User: The target is the red algal small ribosomal subunit protein bS6c: MLQTKNSQEIKLNWYETVYLIKSDLNEDRTLCIINEYKSMLTNGGAKNIILQHRGRRHLSYSIKDYRDGIYVQVNYEGNGKLVQSFEKSLRFDENIIRYLTNKQNKDNKIEG

The starting design is an antibody Fv: VH: EVTLKESGPALVKPTQTLTLTCTFSGFSLTTSGIQIGWIRQPPGKALEWLANIESSDYKYYNPSLKNRLTISKDTSKNQVVLTMTNMDPVDTATYYCARFDENDFTVWGQGTMVTVSS VL: DIQMTQSPSSLSASVGDRVTITCLASEDILLILAWYQQKPGKAPKLLIYAASRLQSGVPSRFSGSGSGTDYTLTISSLQPEDFATYYCQQGLEPPLTFGGGTKVEIK

Computed backbone of the complex, before any changes:
Amino acid sequence: MLQTKNSQEIKLNWYETVYLIKSDLNEDRTLCIINEYKSMLTNGGAKNIILQHRGRRHLSYSIKDYRDGIYVQVNYEGNGKLVQSFEKSLRFDENIIRYLTNKQNKDNKIEG
Amino acid sequence: EVTLKESGPALVKPTQTLTLTCTFSGFSLTTSGIQIGWIRQPPGKALEWLANIESSDYKYYNPSLKNRLTISKDTSKNQVVLTMTNMDPVDTATYYCARFDENDFTVWGQGTMVTVSS
Amino acid sequence: DIQMTQSPSSLSASVGDRVTITCLASEDILLILAWYQQKPGKAPKLLIYAASRLQSGVPSRFSGSGSGTDYTLTISSLQPEDFATYYCQQGLEPPLTFGGGTKVEIK
């Protein structure tokens, strides 16, 4: 018996999450955090993940006594449950001083 | 209710120093994270950011004007003061103070028009 | 410094029209963009923050979208009180910078 696999039934939306890592971590700890969140997204079913280290920047305001932070930008396809789980993890991580997720309206099409 | 009001001279002569005072109410600049900023707008032109001051007394200046600007606060009077040296007719503008929350100016004063002319 | 370019500089529209205004940043501003409305003789008023989030008390006909360098303010059905000048502003890093403005006028 041969069955056709319907891999297109799960609807995904594009999201952009920007998170800010506190600036007093060494490079190895910073990369470890970034890799942990990339893995979390993959394991949670995210697709087409594009992660960019946007560098250390001087902030326009102090956040939790930090005036600099390391921005990480992640674009991905996922569902709302994944986004909620991801943001919950960011919220409770003491190394993450800020995060923001916007749903992107880029035609909602999935690119392979 | 959060309000801010600008005060200062309506007319300044070239080369003089402008002093503007922002008096605010409905919040205290002694609480963490709150900033007051100054923005100007020449007649018919776009907005230009000048300076911000945090409750911690940390200061941010527009680098194109940094040598001319000083921002300070008096928390007991709920006031922020901006001084701008060596005024020129091109500095003619409406000057606003505004409350800055994280990345945005959430509440603005009504503005005060300052004309620089002999 | 991050340069903000708005387009168009002015537009004419009728009540009920859908209006879109664009803002281009000279580099990626990571969703840290605000939109302000300014009526003649009045101070600017915050409409949208974080690219797409409505400030409290702002009507739902206003919406923001975009990412990277490209951002848009949309008014889904223009009302008489919406004739004003609109400004974008990046808050990612100092110096804080504004777009040149878009004047929305009665057709």

How does it sit on the target?

Advisor: All structures and outcomes here are computed, with no experimental backing. H: and L: mark the binder's heavy and light chains, target residues have no prefix, and numbering is sequential along each chain.

The heavy chain mainly meets the target loop carrying S60, Y61, S62 and R67, and also reaches R98. The light chain lies across the strands, with L:L30 and L:L31 against a patch including V18, Y71 and L100, and acidic side chains pairing with R54 and R57. This design is the first parent.

User: Is the interaction likely to be reinforced by H:Y60P with L:S52Y?

Advisor: No, likely undermined severely. In the parent, H:Y60 in CDR-H2 rests on S60 and hydrogen-bonds to R67, while L:S52 in CDR-L2 bonds to N102. The variant has no reliable pose, so contacts cannot explain the loss.

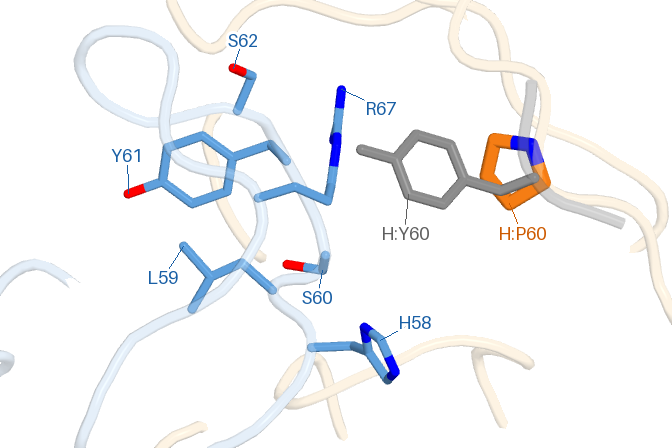
H:Y60P near S60 and R67, with the old side chain gray, the new one orange and target residues blue. Only one of the repeated predictions is pictured each time, with dashes for its possible hydrogen bonds; the discussion ignores those that don't recur across predictions.

User: How does H:E54D with H:Y60L look for binding?

Advisor: Poor; predicted binding deteriorates. H:E54 in CDR-H2 hydrogen-bonds to S62 and forms a salt bridge with R67, but the shorter aspartate scarcely reaches either. Leucine keeps the S60 contact without tyrosine's bond to R67, and H:S56 also releases R67. A looser hold on this loop probably contributes.

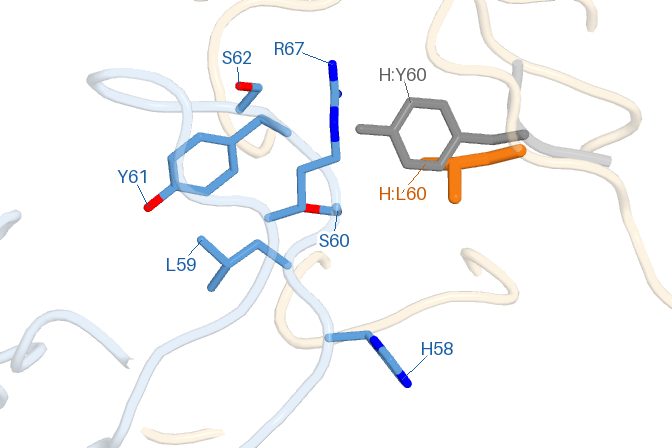
H:Y60L beside S60 and R67.

User: Predict the direction in which H:N103D with L:S52Q shifts affinity.

Advisor: Upward; affinity likely rises. H:N103 in CDR-H3 touches Y61 and hydrogen-bonds to S60 and R98. Aspartate trades these for a salt bridge with R98, which H:E102 gives up. L:Q52 lies against N102 in place of serine's hydrogen bond. A better-placed negative charge may help, though neither replacement is tested alone. Both enter the parent.

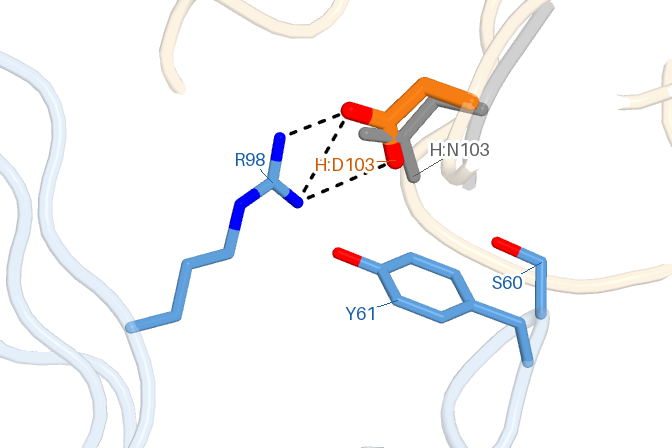
H:N103D with S60, Y61 and R98.

User: Is H:Y60H with L:L31F tolerated without loss of affinity?

Advisor: No, much of the predicted affinity is lost. Histidine only grazes S60 and lacks the R67 bond. In CDR-L1, phenylalanine keeps leucine's contacts with E16, V18, L100 and N102, but L:A50 leaves L100 and L:S67 loses a bond to E16, perhaps because the ring crowds the site.

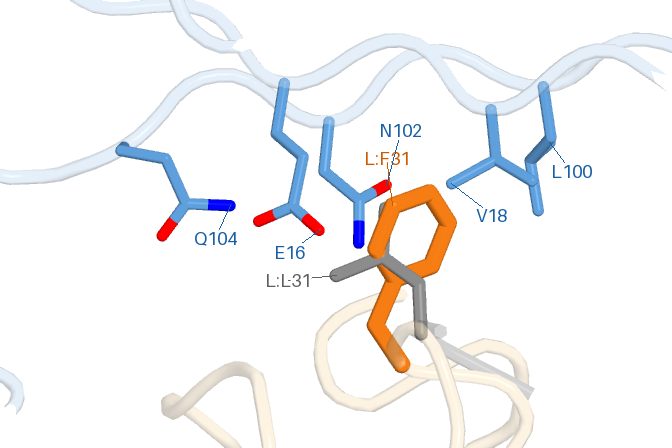
L:L31F among E16, V18, L100 and N102.

User: Are L:L30T and L:L96I likely to reinforce the interaction?

Advisor: No, they likely undermine it badly. L:L30 spans V18, R54 and Y71, whereas the smaller, more polar threonine reaches only V18, and L:I32 loses Y71 too. Position L:96 in CDR-L3 hardly meets S60 either way, so lost packing around Y71 is the likelier cause.

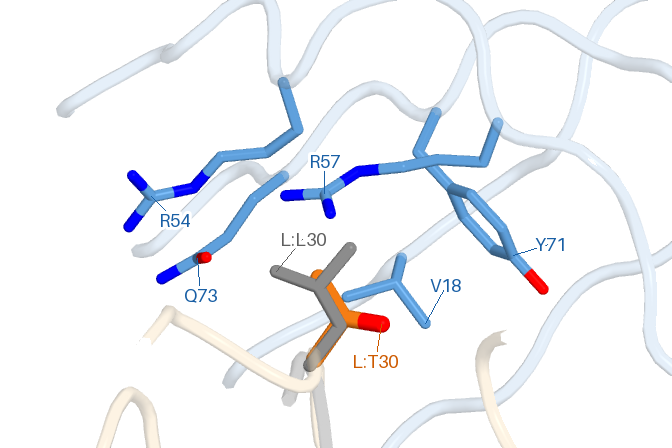
L:L30T facing V18, R54 and Y71.

User: How do H:E102V and L:L31R look for binding?

Advisor: Very poor; modelled binding deteriorates sharply. The parent's H:E102 lies against Y61, and L:L31 covers V18 and L100. Burying a charge on that nonpolar pair could be costly, but there is no dependable pose to confirm it.

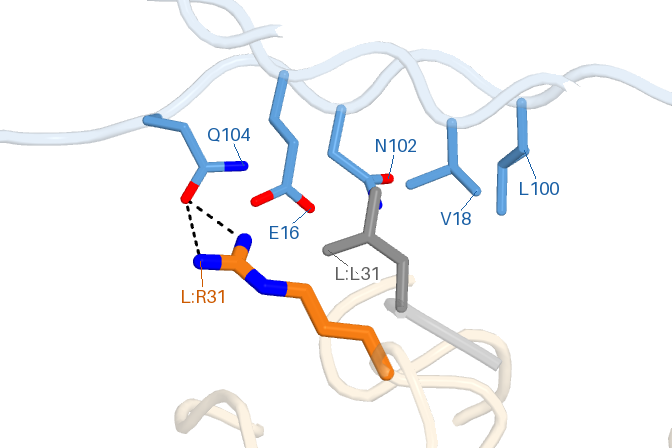
L:L31R near E16, V18 and L100.

User: Which way do H:Y58W and L:Q52H shift affinity?

Advisor: Downward; affinity likely drops steeply. These replacements alter the CDR-H2 ring resting on R67 and the flexible amide against N102. The variant cannot be placed with confidence, leaving the cause open.

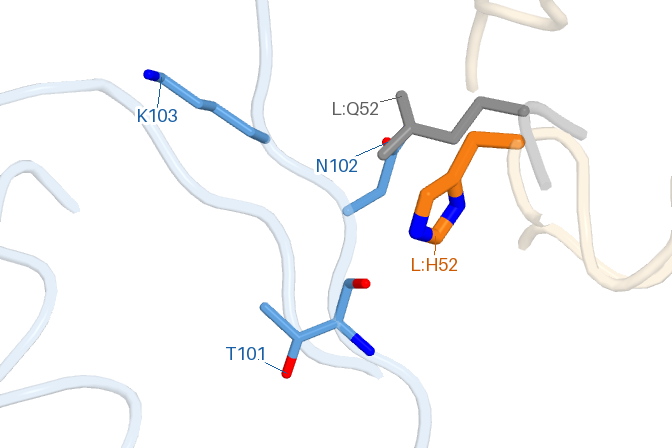
L:Q52H alongside T101, N102 and K103.

User: Are H:Y58H and L:L31H tolerated?

Advisor: No, the expected loss of affinity is large. Histidine offers R67 a smaller ring than tyrosine, and offers V18 and L100 a more polar surface than leucine. Either might matter, but the pose is too uncertain to tell.

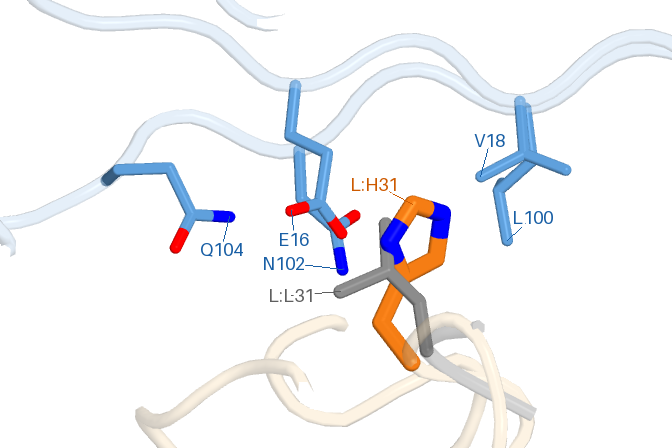
L:L31H near V18, L100 and N102.

User: Is the interaction likely to be reinforced by L:D28A with L:L31M?

Advisor: No, likely left about as is, so the parent stays. Methionine, nonpolar and flexible, preserves leucine's contacts with E16, V18, L100 and N102. Alanine gives up the CDR-L1 salt bridge to R54, suggesting that bridge is dispensable, unless methionine compensates.

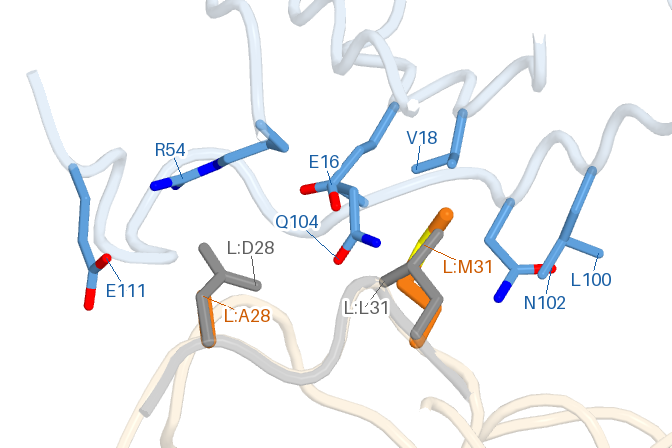
L:L31M and L:D28A with V18, R54 and L100.

User: How does L:L30A with L:A50G look for binding?

Advisor: Poor; computed binding weakens. Alanine at L:30 retains Y71 but loses V18 and R54. Glycine in CDR-L2 keeps the backbone bond to N102 but has no methyl group for L100. L:R53 now touches L100, apparently too little to make up for the trimmed side chains.

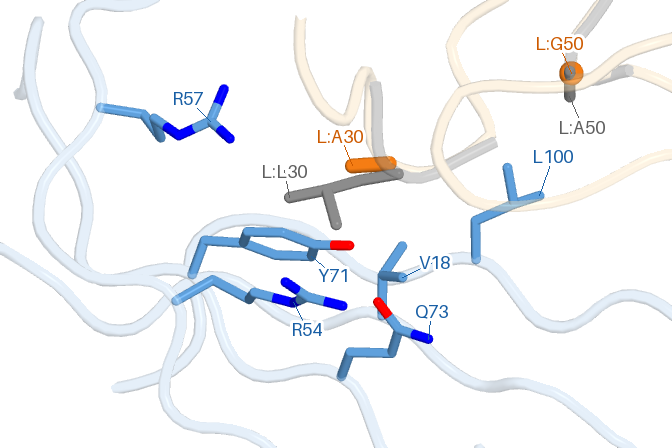
L:L30A and L:A50G with V18, Y71 and L100.

User: Predict how H:G33T with H:F100R shifts affinity.

Advisor: Upward; affinity likely rises. Both old residues merely brush the target loop. Threonine gives CDR-H1 a side chain against Y61, which H:Q35 now touches too. In CDR-H3, arginine hydrogen-bonds to the backbone and side chain of S60, as phenylalanine cannot. The pair seems to complete the grip on this loop, and both join the parent.

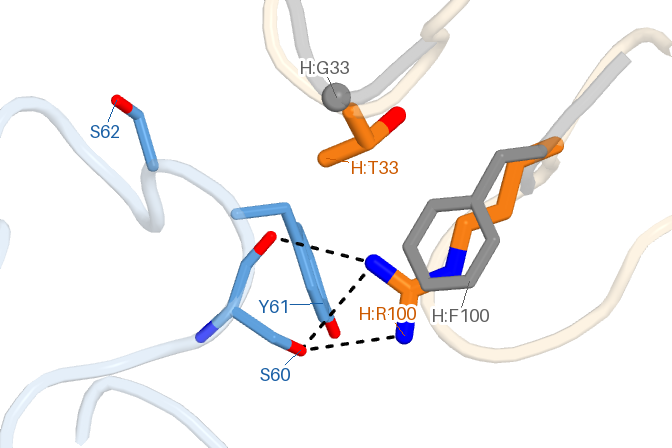
H:F100R and H:G33T around S60, Y61 and S62.

User: Is L:L30Y with L:L31Y tolerated without loss of affinity?

Advisor: No, predicted affinity falls far. The tyrosines keep the leucines' partners and add hydrogen bonds, from L:30 to R54 and from L:31 to E16 and Q104, while L:A50 loses its backbone bond to N102. The contacts explain little of the drop; the rings may be too bulky here.

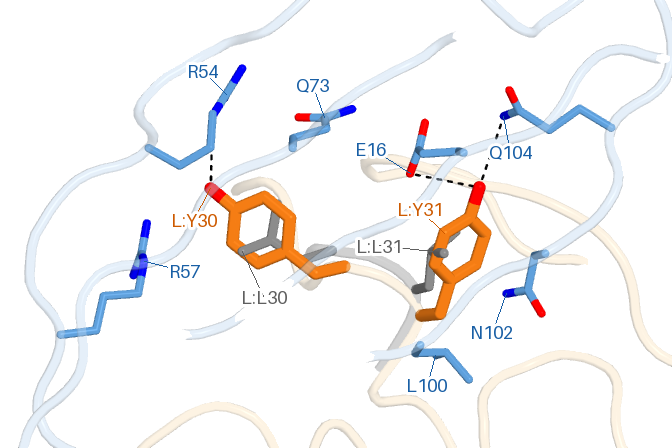
L:L30Y and L:L31Y with E16, R54, N102 and Q104.

User: Are H:Y60F and L:E93D likely to reinforce the interaction?

Advisor: No, it likely stays much the same, and neither is kept. Phenylalanine still rests on S60 without bonding to R67, which suggests the six-membered ring matters more than the hydroxyl. In CDR-L3, aspartate preserves glutamate's salt bridge with R57.

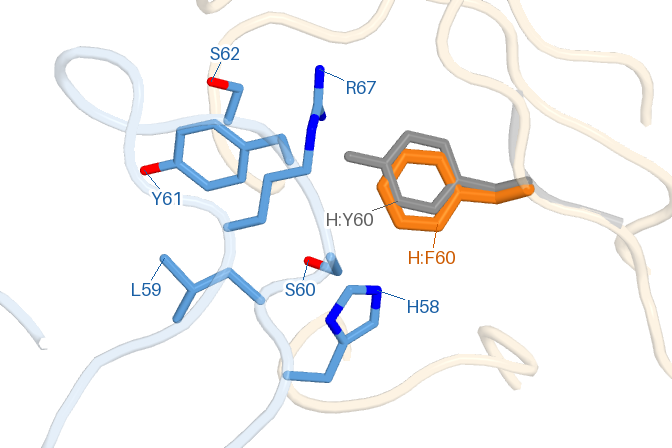
H:Y60F beside H58, S60 and R67.

User: How do H:R100S and H:E102I look for binding?

Advisor: Poor; binding is expected to deteriorate. Serine makes no lasting contact where arginine bonds to S60, and the L:G91 backbone also releases S60. Isoleucine meets Y61 as glutamate does, so the lost S60 bonds are the more plausible cause.

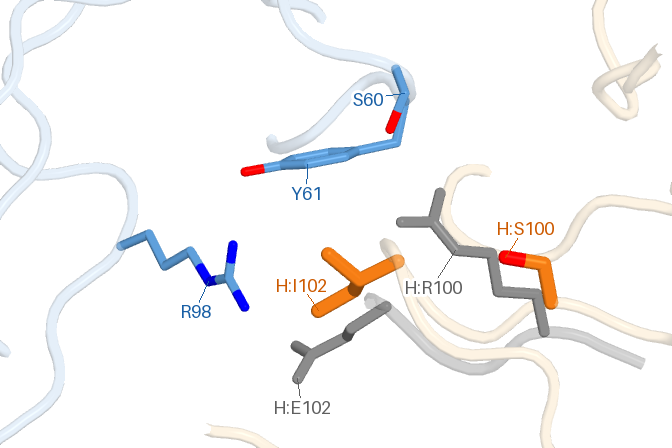
H:E102I and H:R100S with S60, Y61 and R98.

User: In which direction do H:T33L and L:E93Q shift affinity?

Advisor: Neither; affinity is likely about unchanged, and the parent stands. Leucine takes over threonine's contact with Y61, and neighboring H:S32 gains S62. Glutamine turns the R57 salt bridge into a hydrogen bond, so a neutral polar partner may suffice there.

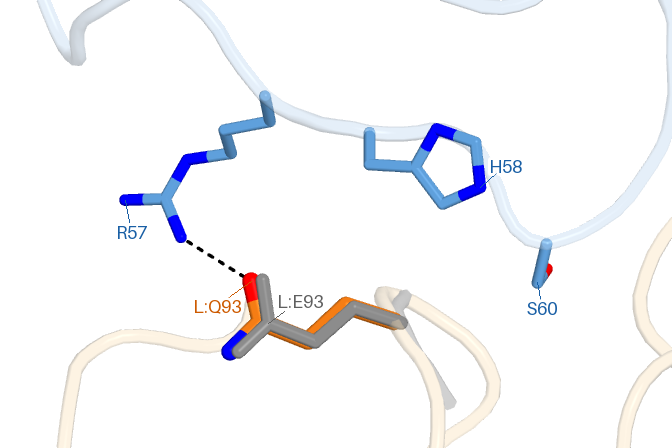
L:E93Q near R57, H58 and S60.

User: Is L:D28E with L:L92K tolerated?

Advisor: Yes, with predicted affinity about unchanged, though neither is carried forward. Glutamate keeps the R54 salt bridge while approaching the like-charged E16. Lysine in CDR-L3 loses leucine's packing against R57 and Y71 and puts a positive charge near R57. The contacts do not explain why this costs so little.

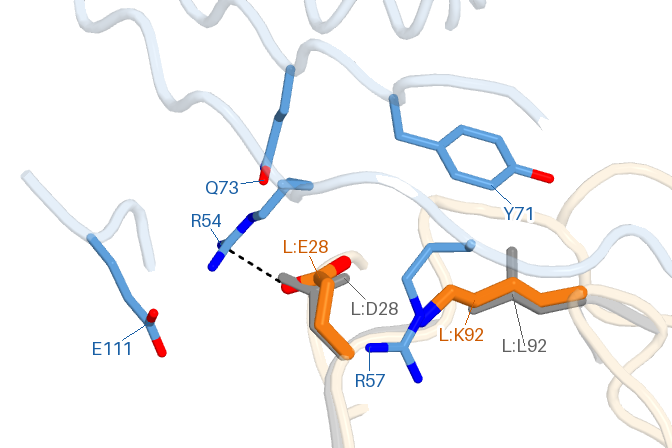
L:L92K and L:D28E with R54, R57 and Y71.

User: Is the interaction likely to be reinforced by L:Q52Y with L:L92S?

Advisor: No, likely undermined greatly. Tyrosine stays against N102 and adds a bond to Q104. Serine exchanges leucine's packing on R57 and Y71 for a hydrogen bond to R57, and L:E27 loses its R57 salt bridge. Since lysine sheds that packing with little effect, its loss alone seems insufficient; the ring at L:52 may contribute.

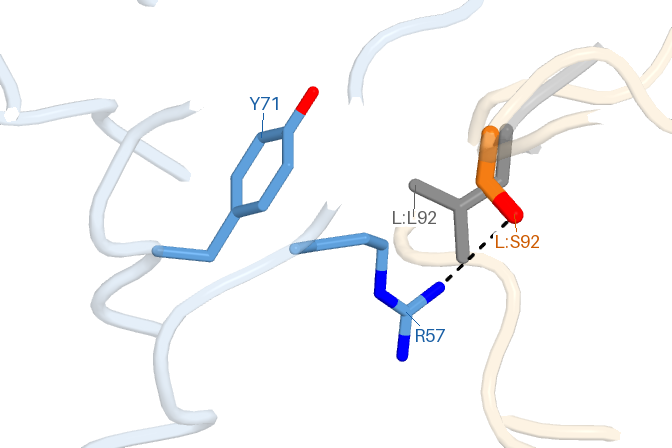
L:L92S beside R57 and Y71.

User: How does H:R100Y with L:L31P look for binding?

Advisor: Very poor; predicted binding deteriorates heavily. Tyrosine bonds to the S60 side chain but misses the backbone that arginine also holds. Proline largely withdraws from E16, V18, L100 and N102, so both the loop and the strands probably lose support.

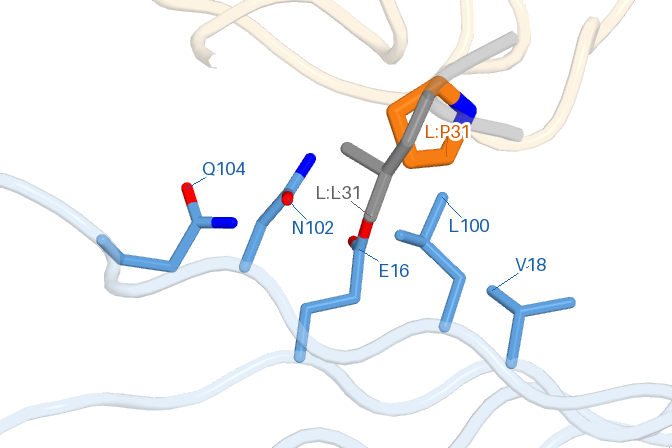
L:L31P facing E16, V18, L100 and N102.

User: Which design ranks best across the rounds?

Advisor: The parent carrying H:G33T, H:F100R, H:N103D and L:S52Q, which has a confidently modelled interface and is predicted to bind far better than the start.

Its sequence is: VH: EVTLKESGPALVKPTQTLTLTCTFSGFSLTTSTIQIGWIRQPPGKALEWLANIESSDYKYYNPSLKNRLTISKDTSKNQVVLTMTNMDPVDTATYYCARRDEDDFTVWGQGTMVTVSS VL: DIQMTQSPSSLSASVGDRVTITCLASEDILLILAWYQQKPGKAPKLLIYAAQRLQSGVPSRFSGSGSGTDYTLTISSLQPEDFATYYCQQGLEPPLTFGGGTKVEIK

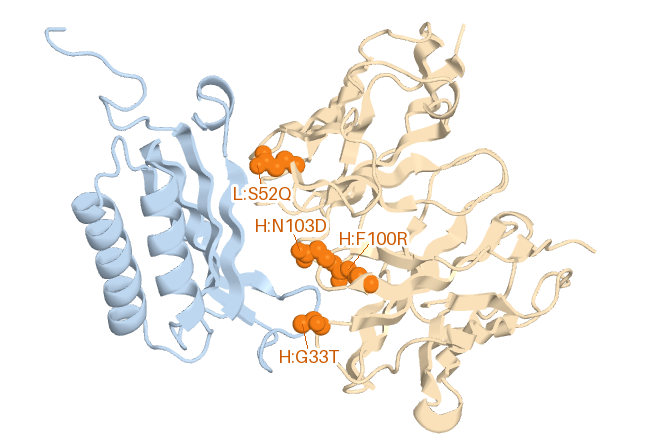
The whole final complex, with the target pale blue, the binder pale orange and side chains that differ from the start as orange spheres.

User: What does this target want from a binder?

Advisor: Replacements come in pairs, so preferences at single positions are inferences. On the strands, the predictions favor medium-sized nonpolar side chains over V18, Y71 and L100: leucine at L:30, and leucine or methionine at L:31. They also favor aspartate at H:103 facing R98, together with glutamine at L:52 against N102.

On the loop, they favor arginine at H:100 bonding to S60, threonine or leucine at H:33 against Y61, tyrosine or phenylalanine at H:60, and glutamate at H:54 to reach S62 and R67. The charges at L:28 and L:93 appear more negotiable.

The changes to avoid, by these predictions, are smaller or aromatic residues at L:30, rings or arginine at L:31, rings at L:52, shortening H:54, and replacing H:R100 or H:Y58. Extra hydrogen bonds are no guarantee of better predicted binding where a leucine already fits.